Biochemist: The target is a peptidoglycan domain protein from Bacteroidota.

Target sequence: MKKTFDELFEGVIRHEGYYANVTGDKGGETYMGIARNLHPDWEGWAVIDVYKSEVGRIKHNAKIEIPGLTFLVKEFYRHTFYHKYRIESINHEALQEIIFDWCVNSGYWGSCGVQKVLNRFFDSDLKLDGIIGNKTIAAINASNPEQLFNAIKAARIHYYEVIARKGENAKFLDGWLRRVERILFSYQGVQN

Starting minibinder sequence: DQARDDLKEQIQDRKNGVQQSIRAMGDDEDDAAIKALLEAVADLSDEWFDAVDDMDEEEMEALRDALAELGEALWDLFLDGNQ

Predicted starting complex, target first:
């Protein structure tokens, strides 16, 4: 059973804020998880710039209610994450969800984390390059879905525990763990 | 060609991930060495990205292998599971 892009998008977007422009953030202006410094050519910036010219300053976490803007956000996630990481090619919906969510949240670390799990626990010999190519997809689809799901979840928890020990991040750990714990395998595990 | 474009995309993806990790860290002295390493990887990524344009097939394959080994090392160093 597989999920649609729209279903997967709904699952990840609930964790992203709306508008932000925090001084010193290397991502710069950000809308629904899309950082301007990383994606200056995203078409939504033109819409946001027009809105900004009309209202002056956009309040922190403001939802910009302009027709078509949410569609542009969805198209960004479809191309930048769903298509790039080949989520449509993953056969099991729970694996689609947990891999998509981690890659959206952590980018390179998420896709490398999946490859690391496959190598360490599922007898794979993938390059840790973060590229979800044919060999990675084949390894994902050949693995027991519940075992792989649980291993990916554990690896992501470990990732958060490591960063929680750095800087002043300890206070964020509970929130990070709640995000990953809300992703469930419930749609596959009742039969075989 | 496509192989060259794929390698440039890999380099850019690594840079983006490393920059995310740098942003997650504070300016704590305990993190300084790891943060400096991640910053060096991000800085070198631009140089590698440009260098790919002039590489032959053997050089690109060697770079891909080196980037995979660096990926393993970065995972272990940044996501250190030492007990």
């Amino acid at each position: 059973m597989k999920k649609t892009f729209d279903e997967l998008f709904e699952g990840v977007i609930r964790h992203e804020g709306y508008y932000a422009n925090v001084t010193g953030d290397k991502g710069g202006e950000t809308y629904m998880g899309i950082a301007r410094n990383l994606h200056p050519d995203w078409e939504g910036w033109a819409v946001i710039d027009v809105y900004k010219s009309e209202v002056g300053r956009i309040k922190h976490n403001a939802k910009i209610e302009i027709p078509g803007l949410t569609f542009l956000v969805k198209e960004f996630y479809r191309h930048t994450f769903y298509h790039k990481y080949r989520i449509e090619s993953i056969n099991h919906e729970a694996l689609q969800e947990i891999i998509f969510d981690w890659c959206v949240n952590s980018g390179y670390w998420g896709s490398c984390g999946v490859q690391k799990v496959l190598n360490r626990f599922f007898d794979s010999d993938l390059k840790l390059d973060g590229i979800i190519g044919n060999k990675t997809i084949a390894a994902i689809n050949a693995s027991n879905p519940e075992q792989l799901f649980n291993a990916i979840k554990a690896a992501r928890i470990h990732y958060y525990e490591v960063i929680a020990r750095k800087g002043e991040n300890a206070k964020f750990l509970d929130g990070w763990l709640r995000r990953v714990e809300r992703i469930l395998f419930s749609y596959q595990g009742v039969q075989n | 060609d496509q192989a060259r474009d794929d390698l440039k995309e890999q380099i850019q993806d690594r840079k983006n991930g490393v920059q995310q990790s740098i942003r997650a860290m504070g300016d704590d002295e305990d993190d300084a060495a790891i943060k400096a390493l991640l910053e060096a990887v991000a800085d070198l990524s631009d140089e590698w990205f440009d260098a790919v344009d002039d590489m032959d097939e053997e050089e690109m394959e060697a770079l891909r292998d080196a980037l995979a080994e660096l990926g393993e090392a970065l995972w272990d160093l940044f996501l250190d599971g030492n007990q």

Structural biologist: Every structure and effect here is predicted; none is measured.

Biochemist: What happens on mutating binder Asp65 to Ala?

Structural biologist: Asp65, in helix 3, forms a salt bridge with target Lys127. Predicted binding is about the same, so the starting sequence remains the working design. Alanine makes no lasting contact, suggesting that the bridge is dispensable. Elsewhere, binder Asp31 gains a salt bridge to target Lys166, and binder Phe78 loses contact with target Ile163.

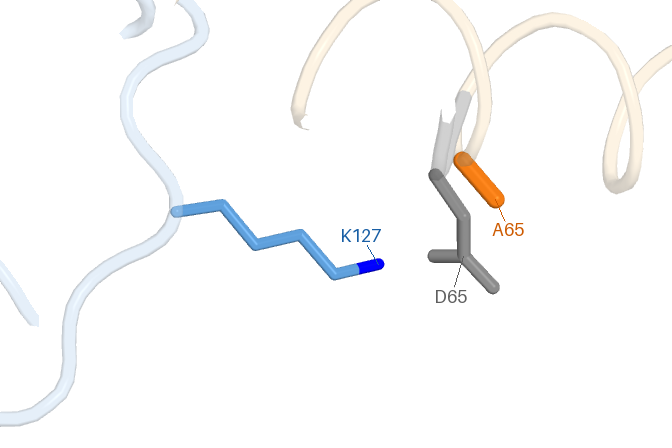
Asp65 to Ala near target Lys127, with the old side chain gray, the new one orange and the target blue. These views use one predicted model apiece and draw its polar contacts as dashes; the description keeps to bonds found in a majority of the models.

Biochemist: And Gln20 to Ile, in the binder's first helix?

Structural biologist: Gln20 grazes target Asn105, Ser106 and Gly107. The variant is predicted to bind far worse. No reliable complex emerges, but a branched, nonpolar side chain may suit this polar patch poorly.

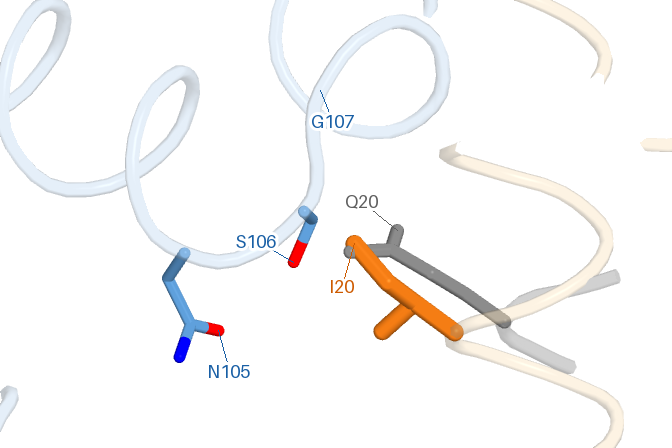
Gln20 to Ile, with target Asn105, Ser106 and Gly107.

Biochemist: What about Gly26 to Ala?

Structural biologist: This binder loop residue just brushes target Gly167. The mutation brings a predicted loss and leaves the binder's placement uncertain. Perhaps the loop needs a backbone shape that glycine adopts more easily.

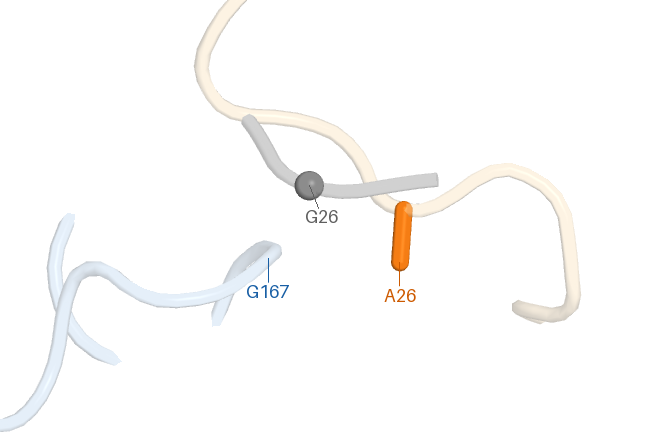
Gly26 to Ala beside target Gly167.

Biochemist: Suppose helix 3 takes both Asp65 to Glu and Ala68 to Val?

Structural biologist: Both binder residues meet target Lys127, Asp65 through charge and Ala68 through packing. This pair is predicted to bind worse, with no dependable picture of the new contacts. Valine might crowd the lysine, though the two effects cannot be separated.

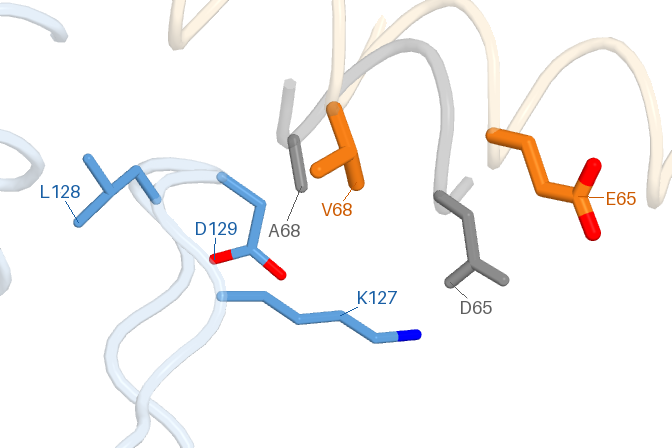
Asp65 to Glu and Ala68 to Val, with target Lys127, Leu128 and Asp129.

Biochemist: How does Glu9 to Lys fare?

Structural biologist: Binder Glu9, in helix 1, makes a salt bridge with target Lys84. There is a large predicted loss. The resulting arrangement is unclear, but reversing the charge probably turns attraction into repulsion.

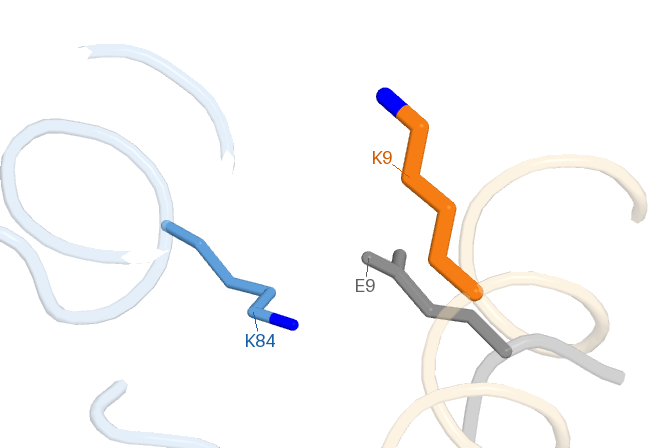
Glu9 to Lys beside target Lys84.

Biochemist: And Asp6 to Leu together with Phe78 to Glu?

Structural biologist: In the binder, Asp6 of helix 1 has no regular target partner, while Phe78 of helix 3 rests against target Trp109, Ile163 and Lys166. The result is a predicted loss without a settled binding mode. Putting a charge on that largely hydrophobic surface is a plausible cause, although Leu6 may contribute.

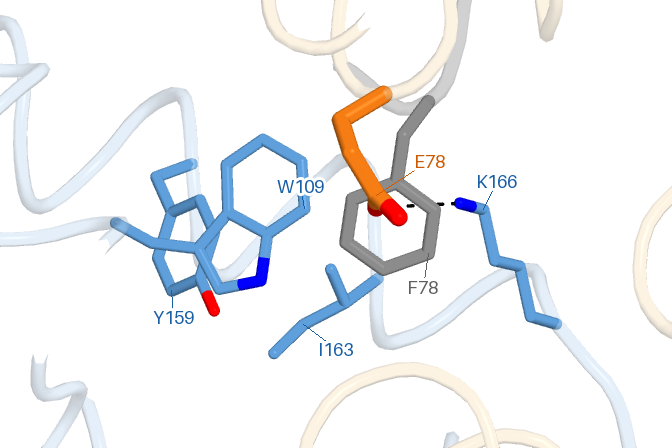
Phe78 to Glu, with target Trp109, Tyr159, Ile163 and Lys166.

Biochemist: What of Ser21 to Arg with Asp80 to Glu?

Structural biologist: Binder Ser21, in helix 1, lies against target Trp109 and hydrogen-bonds to it; binder Asp80, in helix 3, skims target His158. This variant is predicted to bind far worse, and its contacts cannot be assigned. Arginine may be too bulky beside the tryptophan, but neither mutation appears alone.

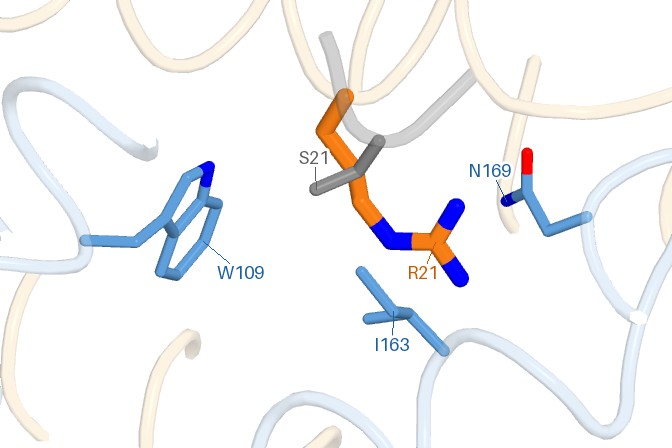
Ser21 to Arg, with target Trp109, Ile163 and Asn169.

Biochemist: How about Ala24 to Ile plus Phe78 to Leu?

Structural biologist: Binder Ala24, in helix 1, has a backbone hydrogen bond with target Asn169, and binder Phe78 meets target Trp109, Ile163 and Lys166. Together the mutations give a predicted loss, with no trustworthy structure. Isoleucine could obstruct the close approach that the hydrogen bond requires; leucine's share is unknown.

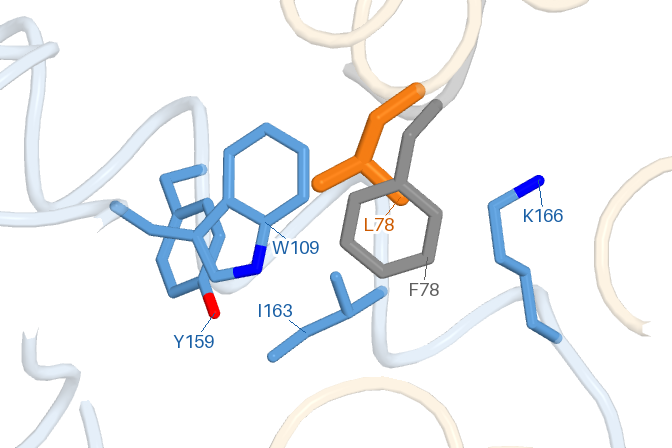
Phe78 to Leu, with target Trp109, Tyr159, Ile163 and Lys166.

Biochemist: And Arg14 to Ser with Ala24 to Thr, both in helix 1?

Structural biologist: Binder Arg14 leans on target Tyr108 and hydrogen-bonds to it, while binder Ala24 has its bond to target Asn169. The combination is predicted to bind worse, and its geometry is unresolved. Serine may be too short to reach the tyrosine, or position 24 may tolerate branching poorly.

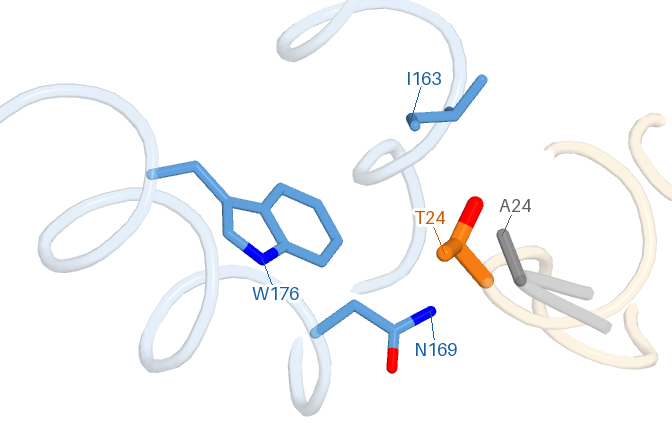
Ala24 to Thr, with target Ile163, Asn169 and Trp176.

Biochemist: What do Asp13 to Trp and Val18 to Met do?

Structural biologist: On the binder's first helix, Asp13 forms a salt bridge with target Lys84, and Val18 lightly touches target Trp109. A predicted loss follows. The new contacts are uncertain, but removing the acid or adding bulk at either site could be responsible.

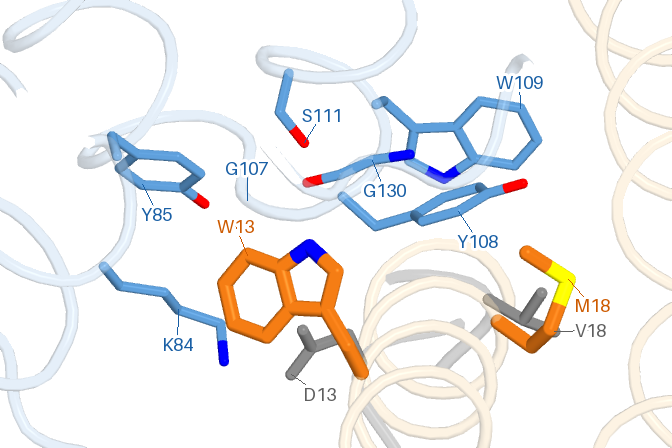
Asp13 to Trp and Val18 to Met, with target residues including Lys84, Tyr108 and Trp109.

Biochemist: What about Asn16 to Ser?

Structural biologist: Binder Asn16, also in helix 1, has no consistent contact with the target. Predicted binding is essentially unchanged, and the working design is still the starting sequence. Serine finds no partner either, which probably explains the tolerance, although binder Gln10 stops touching target Asp129.

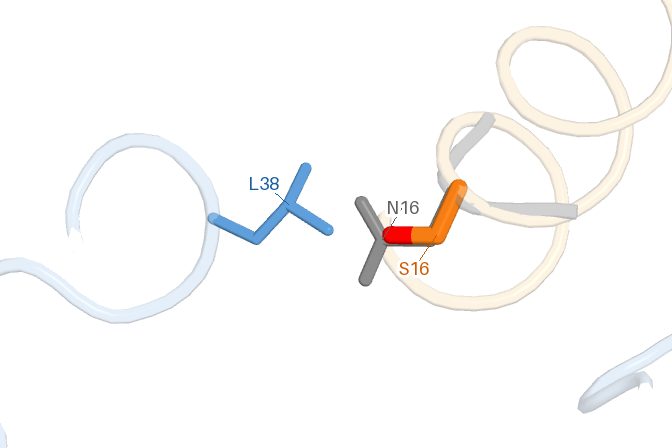
Asn16 to Ser, with target Leu38.

Biochemist: And Arg14 to Gln?

Structural biologist: Binder Arg14 both packs against target Tyr108 and hydrogen-bonds to it. Here there is a large predicted gain, and this variant becomes the working design. Glutamine keeps both interactions. Binder Gln20 gains a hydrogen bond to target Tyr159 and binder Trp75 reaches target Leu128, while binder Arg23 loses its salt bridge to target Asp25. A shorter, neutral side chain that still reaches the tyrosine may let both helices settle more snugly.

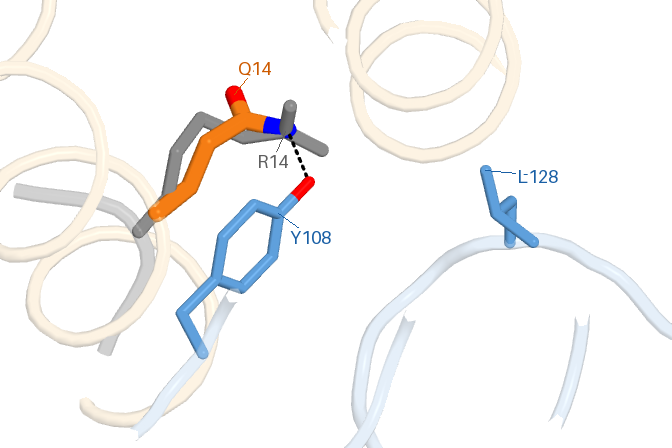
Arg14 to Gln, with target Tyr108 and Leu128.

Biochemist: On that background, what about Glu9 to Gly with Asp65 to Arg?

Structural biologist: These binder acids pair with target Lys84 and Lys127, respectively. The variant is predicted to bind worse than the working design. Both bridges disappear: glycine holds no contact, and arginine only grazes Lys127. Since alanine is tolerated at 65, losing that bridge is an unlikely cause. The missing acid at 9, glycine's flexibility in a helix or the new positive charge could each matter.

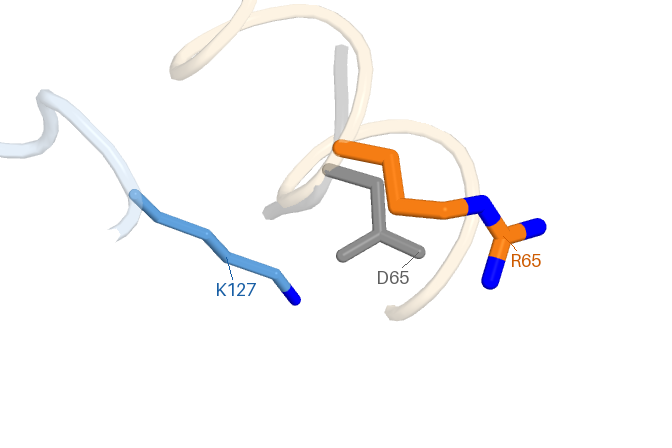
Asp65 to Arg beside target Lys127.

Biochemist: How does Gly71 to Tyr fare?

Structural biologist: Binder Gly71, in helix 3, makes glancing contact with target Tyr108 and Leu128. The predicted loss is large, and no convincing complex forms. There is probably no room for a ring where the helix passes so close.

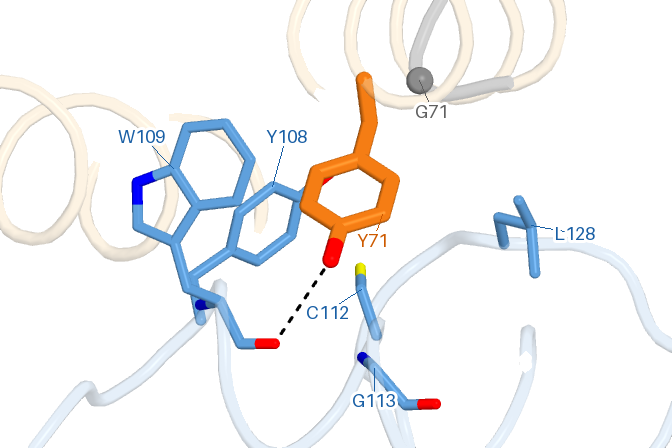
Gly71 to Tyr, with target Tyr108, Trp109, Cys112, Gly113 and Leu128.

Biochemist: And Phe78 to Leu with Leu79 to Ile, in helix 3?

Structural biologist: In the working design, Phe78 touches target Trp109 and Lys166. Binder Leu79 sits against target Trp109, Tyr159 and Val162, with a backbone hydrogen bond to target His158. The pair is predicted to bind better, and both mutations join the working design.

Leu78 keeps only the tryptophan contact, and Ile79 keeps the tyrosine contact and the hydrogen bond. Binder Glu72 and Leu74 pick up packing against target Leu128 and Trp109, respectively, so the helix may seat better overall. Neither mutation can take sole credit. The earlier loss involving Leu78 may reflect its partner, Ile24, or the different background.

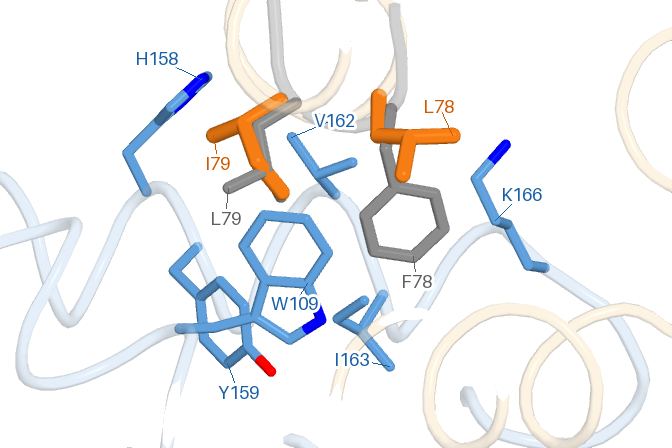
Phe78 to Leu and Leu79 to Ile, with target Trp109, His158, Tyr159, Val162, Ile163 and Lys166.

Biochemist: What about Gly17 to Glu with Glu72 to Trp?

Structural biologist: Binder Gly17, in helix 1, has a backbone hydrogen bond with target Trp109. Binder Glu72, in helix 3, forms a salt bridge with target Lys116 and touches target Leu128. This variant is predicted to bind far worse and cannot be placed reliably. Crowding at 17, loss of the bridge at 72, or both could explain it.

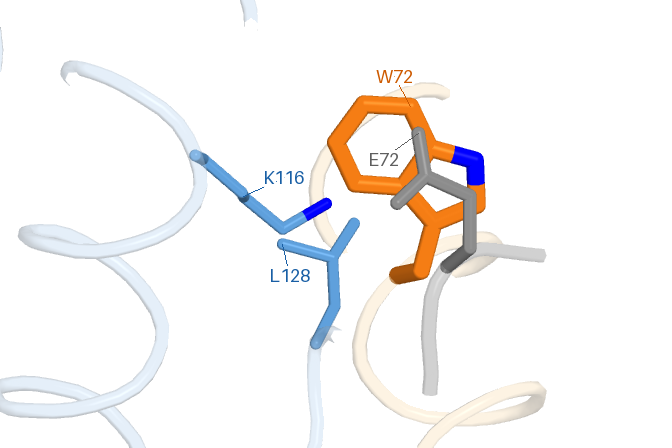
Glu72 to Trp, with target Lys116 and Leu128.

Biochemist: And Glu61 to Asp with Asp80 to Gly?

Structural biologist: In the working design, these helix 3 acids form salt bridges with target Lys127 and Arg120, respectively. Predicted binding stays about level, so neither mutation is kept. Asp61 has no stable contact, and Gly80 merely brushes target His158. These peripheral bridges seem to add little.

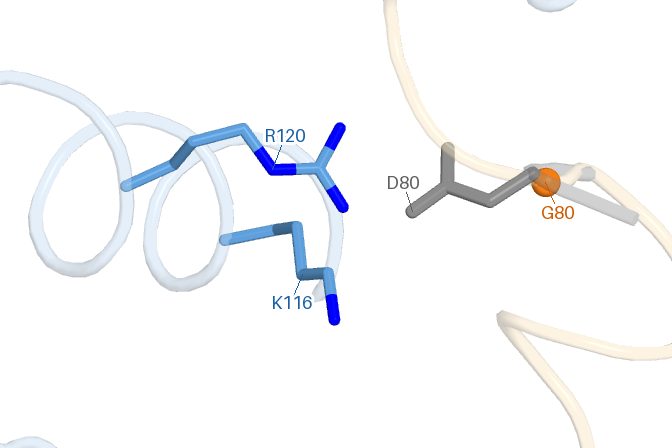
Asp80 to Gly, with target Lys116 and Arg120.

Biochemist: Which design ranks highest overall?

Structural biologist: The one carrying Arg14 to Gln, Phe78 to Leu and Leu79 to Ile. It is predicted to bind far better than the start, with a confidently modelled interface.

Final sequence: DQARDDLKEQIQDQKNGVQQSIRAMGDDEDDAAIKALLEAVADLSDEWFDAVDDMDEEEMEALRDALAELGEALWDLLIDGNQ

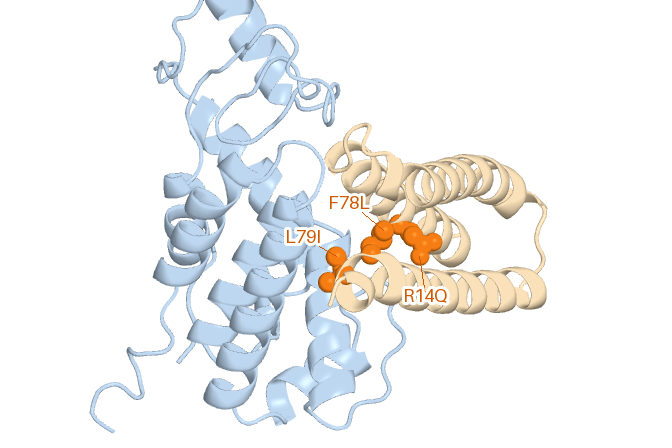
The whole final complex, with the target pale blue, the binder pale orange and side chains that differ from the start as orange spheres.

Biochemist: So what does this target want from a binder?

Structural biologist: The predictions favor two helices fitted closely around target Tyr108 and Trp109. On the binder's first helix, that means glutamine at 14 against the tyrosine and small residues, Gly17 and Ser21, beside the tryptophan. Polar Gln20 and compact Ala24 add hydrogen bonds to target Tyr159 and Asn169.

On the binder's third helix, hydrophobic Leu74, Trp75 and Leu78 cover target Trp109, while Ile79 meets target Tyr159. Binder acids face the surrounding lysines: Glu9 and Asp13 at target Lys84, and Glu72 and Asp76 at target Lys116. The bridges from binder positions 61, 65 and 80 appear less important.

The single mutations argue against lysine at binder position 9, isoleucine at 20, alanine at 26 and a large ring at 71. Less firmly, because the evidence comes from paired mutations, the predictions also disfavor bulk at 17, 21, 24 and 68, loss of the acids at 13 and 72, and a negative charge at 78.